Engineer: The target is a PAAR domain-containing protein from Enterobacterales, possibly just one domain of it: MPVGHFLFQDDKTSCGGVITEGVSDHMHFGRLQACEDHSVTCGKHTGLFKIIGGLPDDFIHGRRIAGTLHSISTCPCRAEFVPSIYTDTYEFLPQQI

The starting design is a 70-residue minibinder: QLEPGKEYTIVRNRLYQDSNGKYILSGLFRDENGDRYKVDLEVPAKDAEKYRNNQKEILREFERTKYRIQ

Predicted complex (target, then binder):
Amino acid sequence: MPVGHFLFQDDKTSCGGVITEGVSDHMHFGRLQACEDHSVTCGKHTGLFKIIGGLPDDFIHGRRIAGTLHSISTCPCRAEFVPSIYTDTYEFLPQQI
Amino acid sequence: QLEPGKEYTIVRNRLYQDSNGKYILSGLFRDENGDRYKVDLEVPAKDAEKYRNNQKEILREFERTKYRIQ
Repeated sequence: MPVGHFLFQDDKTSCGGVITEGVSDHMHFGRLQACEDHSVTCGKHTGLFKIIGGLPDDFIHGRRIAGTLHSISTCPCRAEFVPSIYTDTYEFLPQQI
Repeated sequence: QLEPGKEYTIVRNRLYQDSNGKYILSGLFRDENGDRYKVDLEVPAKDAEKYRNNQKEILREFERTKYRIQ
């Protein structure tokens, strides 16, 4: 089973971008949890992009929680995320029908 | 809501601090049918570090609240 990691504000993308948003009332030792639809930059293109994809049925304030097995950036690079926190993990969660 | 005595697998756990400074240990559990259940437990701040890198302590805490975990 592949191991998923959660994403937080200030985590990087594979294209040199940065997650710029997180949930202030969900901190993991000072790191703000990132969710689907949170803002992210791109290392190759100007502008602000979004996290798309999140853990099915696992929400913070109506947004799915972002994770390495479920999330990509909407930037033209379609970048993946590079986690900085490895202590909380998850297994892949298929979408339930 | 987990049923006492029923078998579950923990498929995700998170530890976080809310805006009030409370520590929440959040678990997502899967039953034998693949249905998912979320359980959030408030834990004492003095115990937060014990869960940071310790899957066994996390599972024990959920078991102490009368949930059976695989």

How does it sit on the target?

Analyst: Every structure and binding outcome here is computed rather than measured. The binder's first strand lies along the target's loops, making backbone hydrogen bonds with target Glu91, Asp88, His28 and Met27. Binder Arg12, Arg30 and Arg36 form salt bridges with target Asp58, Glu91 and Asp57, respectively, and the binder's helix reaches target Phe29.

Engineer: What happens with binder Val11 to Leu, in the first strand?

Analyst: The candidate ranks lower. Valine rests against target Glu91 and Leu93. Leucine keeps the backbone hydrogen bond to Glu91 and the contact with Leu93, but loses the packing against Glu91. The shorter, beta-branched valine, a shape that suits strands, probably fits better here.

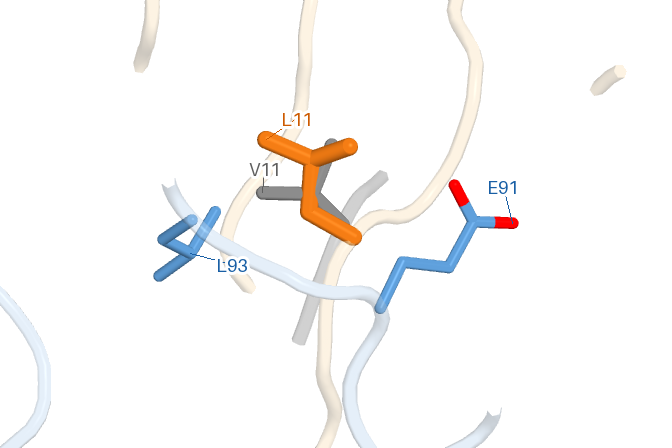
Binder Val11 to Leu, with the old side chain gray, the new one orange, and target Glu91 and Leu93 blue. These views use one predicted model apiece and draw its polar contacts as dashes; only those that persist from model to model count as bonds in the text.

Engineer: And Arg14 to Lys, further along that strand?

Analyst: Computed binding goes down sharply. Arginine lies against target Phe6 and Ile65 and hydrogen-bonds to His26 and Gln33, whereas the lysine candidate cannot be placed reliably. Both residues are positive, so arginine's flat guanidinium group, with its several hydrogen-bond donors, seems to matter beyond its charge.

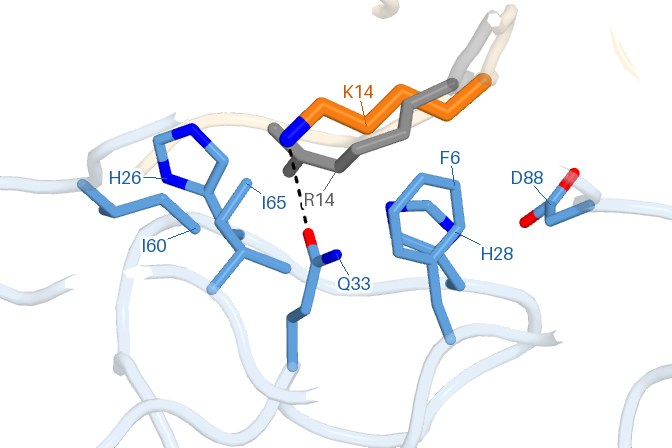
Binder Arg14 to Lys, among target residues including Phe6, His26, Gln33 and Ile65.

Engineer: How does Arg30 to Asp fare, in the binder's second strand?

Analyst: It is a far poorer predicted binder. Arg30 pairs with target Glu91, and with aspartate no dependable binding arrangement emerges. A short acidic side chain facing that glutamate would plausibly turn attraction into repulsion.

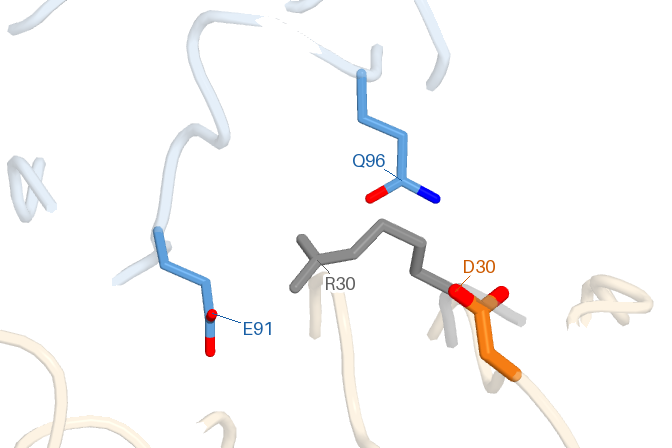
Binder Arg30 to Asp, with target Glu91 and Gln96.

Engineer: What about Leu15 to Ile in the first strand, together with Glu49 to Phe in the helix?

Analyst: The pair is predicted to be tolerated, ranking about the same, and is not carried forward. Isoleucine keeps leucine's backbone hydrogen bonds to target His28 and Asp88 and its contact with Phe29. Binder Phe49 settles against target Phe29, which the glutamate only grazes, but the added aromatic contact brings no net gain in this combination.

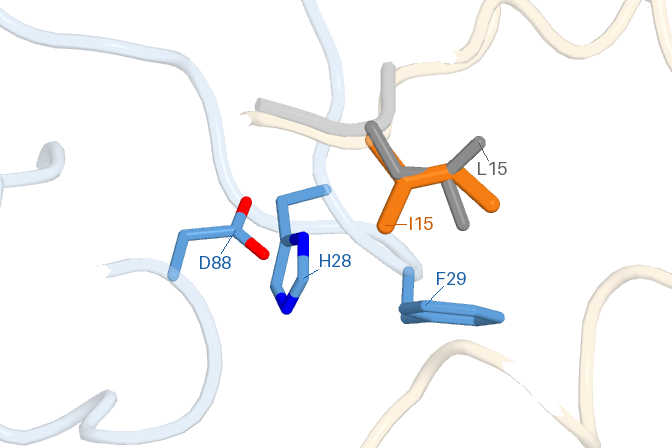
Binder Leu15 to Ile, beside target His28, Phe29 and Asp88.

Engineer: What does Tyr16 to Asn do in the first strand?

Analyst: It is predicted to diminish binding. The tyrosine ring leans on target His26, and with asparagine the binder's placement becomes uncertain. A small amide probably cannot replace the broad surface that an aromatic ring offers the histidine.

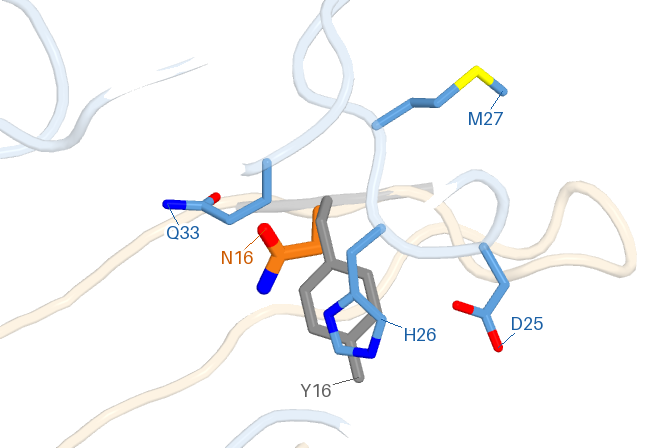
Binder Tyr16 to Asn, laid onto the earlier design's pose, near target Asp25, His26, Met27 and Gln33.

Engineer: Back at binder position 15, how about Leu15 to Tyr?

Analyst: This ranks lower. Tyrosine preserves the backbone bonds and the contact with target Phe29, and adds packing against His28. Binder Arg12 also gains packing against target Asp58. These contacts don't explain the decline, though they show that a design can touch more of the target without ranking higher.

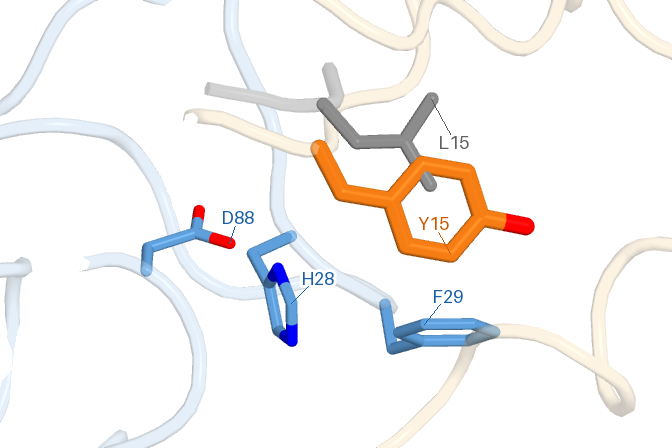
Binder Leu15 to Tyr, with target His28, Phe29 and Asp88.

Engineer: And Arg52 to Gln, in the binder's helix?

Analyst: Computed binding goes down. Both side chains lie against target Phe29, so no lost contact accounts for it. Arginine's greater reach or its positive charge, which can interact favorably with an aromatic ring, may be the difference.

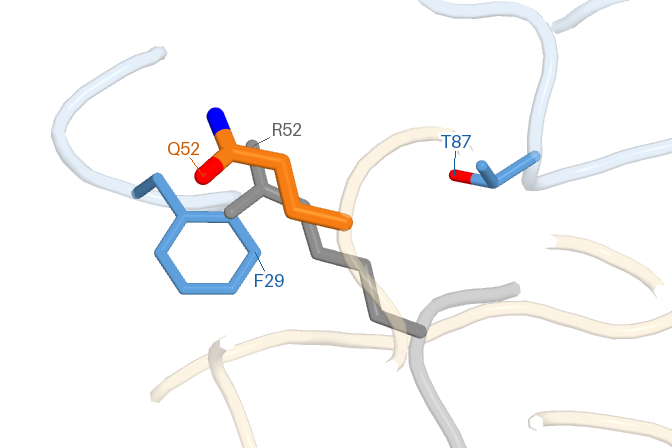
Binder Arg52 to Gln, near target Phe29 and Thr87.

Engineer: What comes of Gln55 to Ser, also in the helix?

Analyst: It ranks higher and becomes the best design so far, so Ser55 is carried forward. Glutamine has no consistent contact with the target, and serine only brushes target Thr87. A smaller side chain might let the helix settle more comfortably, but so faint a contact is little evidence for a mechanism.

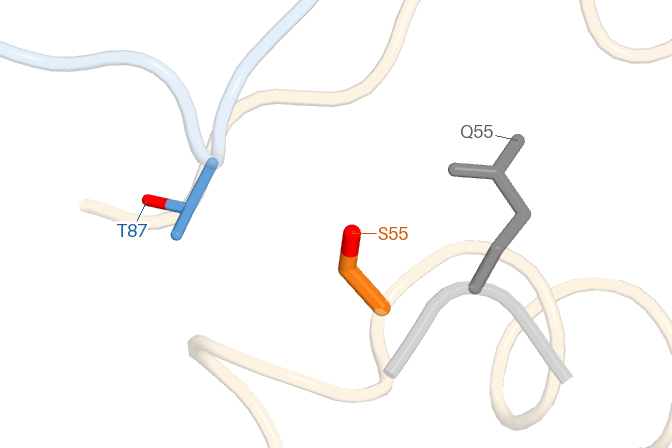
Binder Gln55 to Ser, with target Thr87.

Engineer: On that design, what does binder Arg52 to Tyr do?

Analyst: It is predicted to be severely damaging. In the best design so far, Arg52 rests against target His28 and Phe29 and hydrogen-bonds to His28. With tyrosine, the complex has no trustworthy predicted structure. Taken with the glutamine result, this suggests the site prefers a long, flexible, positive side chain to either a neutral amide or a rigid ring.

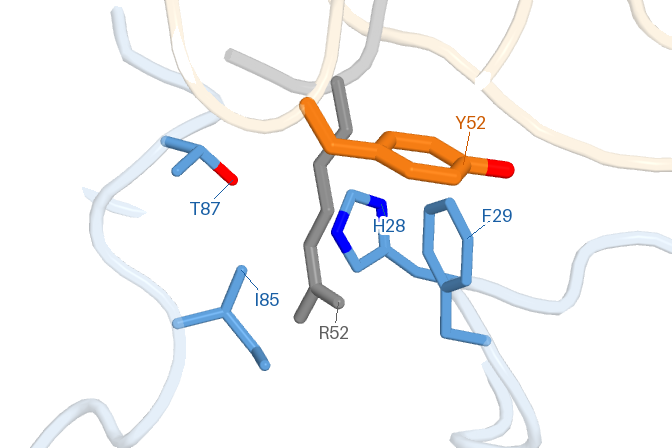
Binder Arg52 to Tyr, laid onto the earlier design's pose, near target His28, Phe29, Ile85 and Thr87.

Engineer: How about Glu7 to Thr in a binder loop, with Asn13 to Ser in the first strand?

Analyst: That candidate is a poorer predicted binder. Neither residue at position 7 engages the target consistently. Asn13 hydrogen-bonds to the backbone of target Thr87 and to Thr89, while serine merely skims Phe6, Asp88 and Thr89. Binder Arg52 gains a backbone hydrogen bond with target Thr87, but binder Ala48 loses contact with target Phe29. Losing asparagine's bonds is a plausible cause, although the two replacements cannot be separated.

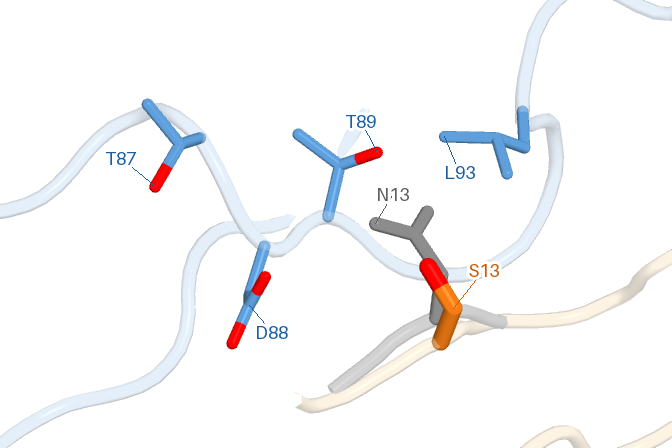
Binder Asn13 to Ser, alongside target Thr87, Asp88, Thr89 and Leu93.

Engineer: What about Leu28 to Arg, in the second strand?

Analyst: It ranks far lower. Leucine hardly reaches target Leu93, whereas arginine forms a salt bridge with Asp58, lies against Asp57 and hydrogen-bonds to its backbone. However, target Glu91 loses its salt bridge with binder Arg30 and its packing with binder Val11, and binder Ala48 leaves target Phe29. The new interactions appear to come at the expense of more valuable ones.

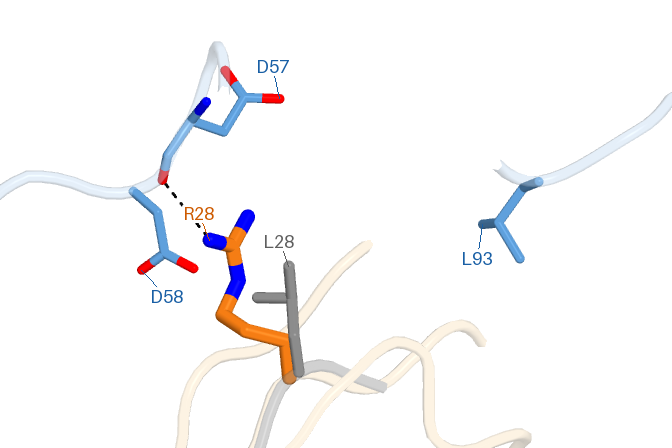
Binder Leu28 to Arg, with target Asp57, Asp58 and Leu93.

Engineer: And Tyr16 to Thr with Gln17 to Phe, neighbors in the first strand?

Analyst: Together they are predicted to diminish binding greatly. Before the change, Tyr16 meets target His26 and Gln17 pairs backbone to backbone with target Met27. Afterward, the binder has no reliable position. This fits the earlier suggestion that position 16 needs its ring, but the phenylalanine could also contribute.

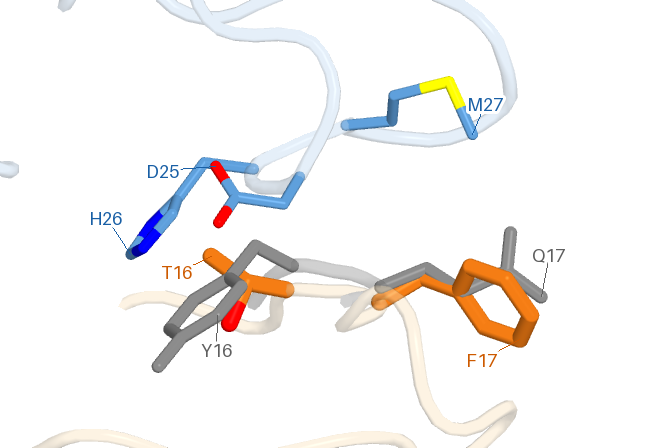
Binder Tyr16 to Thr and Gln17 to Phe, laid onto the earlier design's pose, beside target Asp25, His26 and Met27.

Engineer: In the same strand, what happens with Arg12 to Leu plus Arg14 to Phe?

Analyst: Computed binding drops steeply. Arg12 lies against target Phe6 and Tyr90 while pairing with Asp58, and Arg14 combines its packing with hydrogen bonds to target His26 and Gln33. The candidate's structure on the target is too uncertain to interpret. Hydrophobic side chains cannot supply those polar interactions, which may explain the loss, though each replacement's share is unknown.

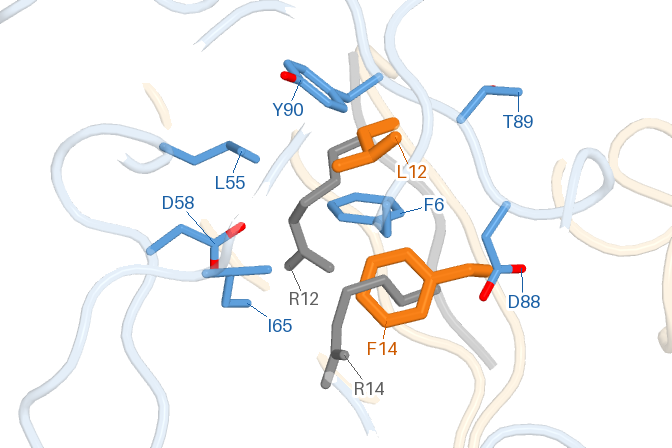
Binder Arg12 to Leu and Arg14 to Phe, laid onto the earlier design's pose, among target residues including Phe6, Asp58, Ile65 and Tyr90.

Engineer: How does Lys56 to Tyr fare, in the helix?

Analyst: It is predicted to be damaging. Either side chain makes only glancing contact with target Thr89. Elsewhere, binder Asn13 loses a hydrogen bond to that threonine, and binder Ala48 no longer meets target Phe29. The bulky ring may disturb how the neighboring interface sits.

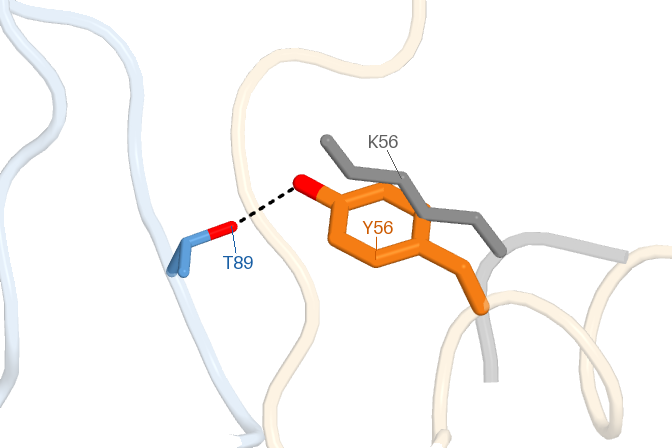
Binder Lys56 to Tyr, next to target Thr89.

Engineer: What about Tyr23 to Trp in the second strand, with Arg36 to Tyr in the third?

Analyst: The pair is predicted to boost binding, and both join Ser55 in the best design so far. Tyr23 has no lasting target contact, but the larger tryptophan reaches target Phe29. At position 36, tyrosine gives up the salt bridge with target Asp57 and the contact with Gln96, resting on Leu93 and Pro94.

Binder Arg12 now pairs with target Asp57 and touches Leu55. Binder Leu15 gains packing against target His28, while binder Arg14 loses it with target Ile65. Better coverage of hydrophobic surface, with Asp57 still partnered, may explain the gain, but neither replacement can be credited alone.

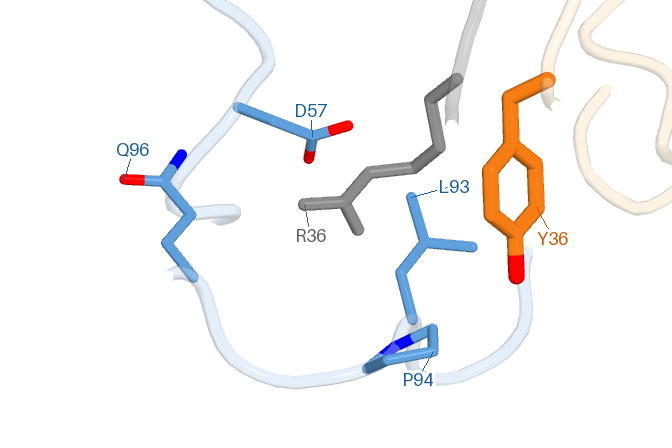
Binder Arg36 to Tyr, with target Asp57, Leu93, Pro94 and Gln96.

Engineer: And Ile10 to Leu, in the first strand?

Analyst: This is a better predicted binder, and the replacement is kept. Neither side chain makes sustained contact with the target. Binder Arg14 regains its packing against target Ile65, while binder Leu15 loses its packing against target His28. The effect is presumably indirect, perhaps a small adjustment of the strand, and the contacts leave the reason open.

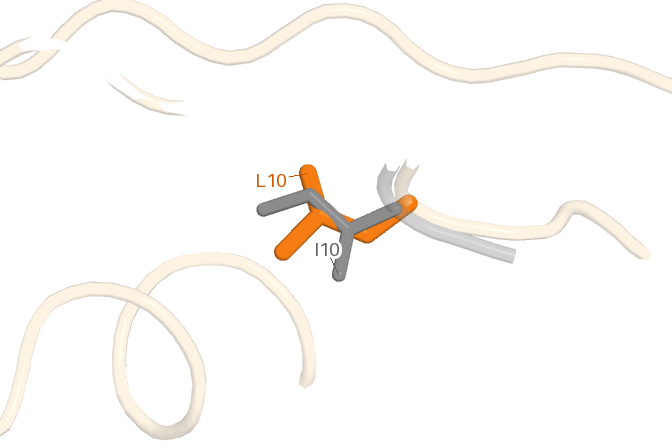
Binder Ile10 to Leu, with no target residue close enough to be drawn.

Engineer: Which design is best overall?

Analyst: The one carrying Ile10 to Leu, Tyr23 to Trp, Arg36 to Tyr and Gln55 to Ser. It ranks far higher than the start, and its interface is predicted with confidence. Its sequence is: QLEPGKEYTLVRNRLYQDSNGKWILSGLFRDENGDYYKVDLEVPAKDAEKYRNNSKEILREFERTKYRIQ

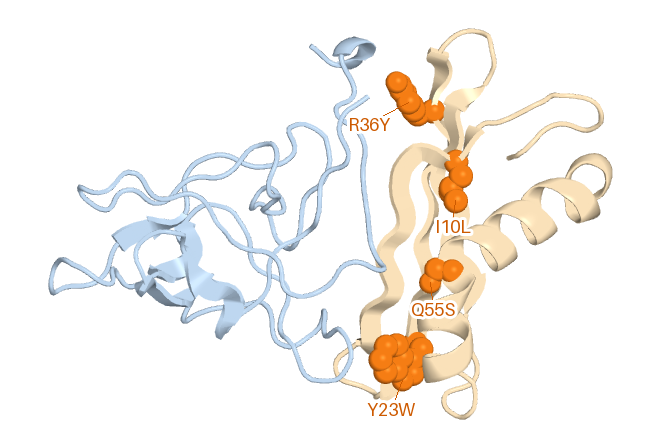
The whole final complex, with the target pale blue, the binder pale orange and the side chains that differ from the start as orange spheres.

Engineer: So what does this target want from a binder?

Analyst: The predictions favor a strand, binder positions 11 to 17, whose backbone hydrogen-bonds to the target's loops around Met27 and Thr89. Along it, they favor compact valine at 11, hydrogen-bonding asparagine at 13, an aliphatic side chain at 15, and an aromatic ring at 16 against target His26.

Arginine is favored at binder position 12 for target Asp57 and Asp58, at 14 for target Phe6 and Gln33, and at 30 for target Glu91. In the best design, binder Leu15, Trp23, Ala48 and Arg52 surround target Phe29, and binder Tyr36 covers target Leu93, although Trp23 and Tyr36 are supported only as a pair. Binder Leu10 and Ser55 are predicted to help with little or no direct contact.

The predictions argue against reversing the charge at 30, treating lysine as equivalent to arginine at 14, shrinking the side chain at 16, trading away arginine at 52, or placing tyrosine at 15 or 56. They also disfavor arginine at 28, where a new salt bridge comes with the loss of established contacts at target Glu91.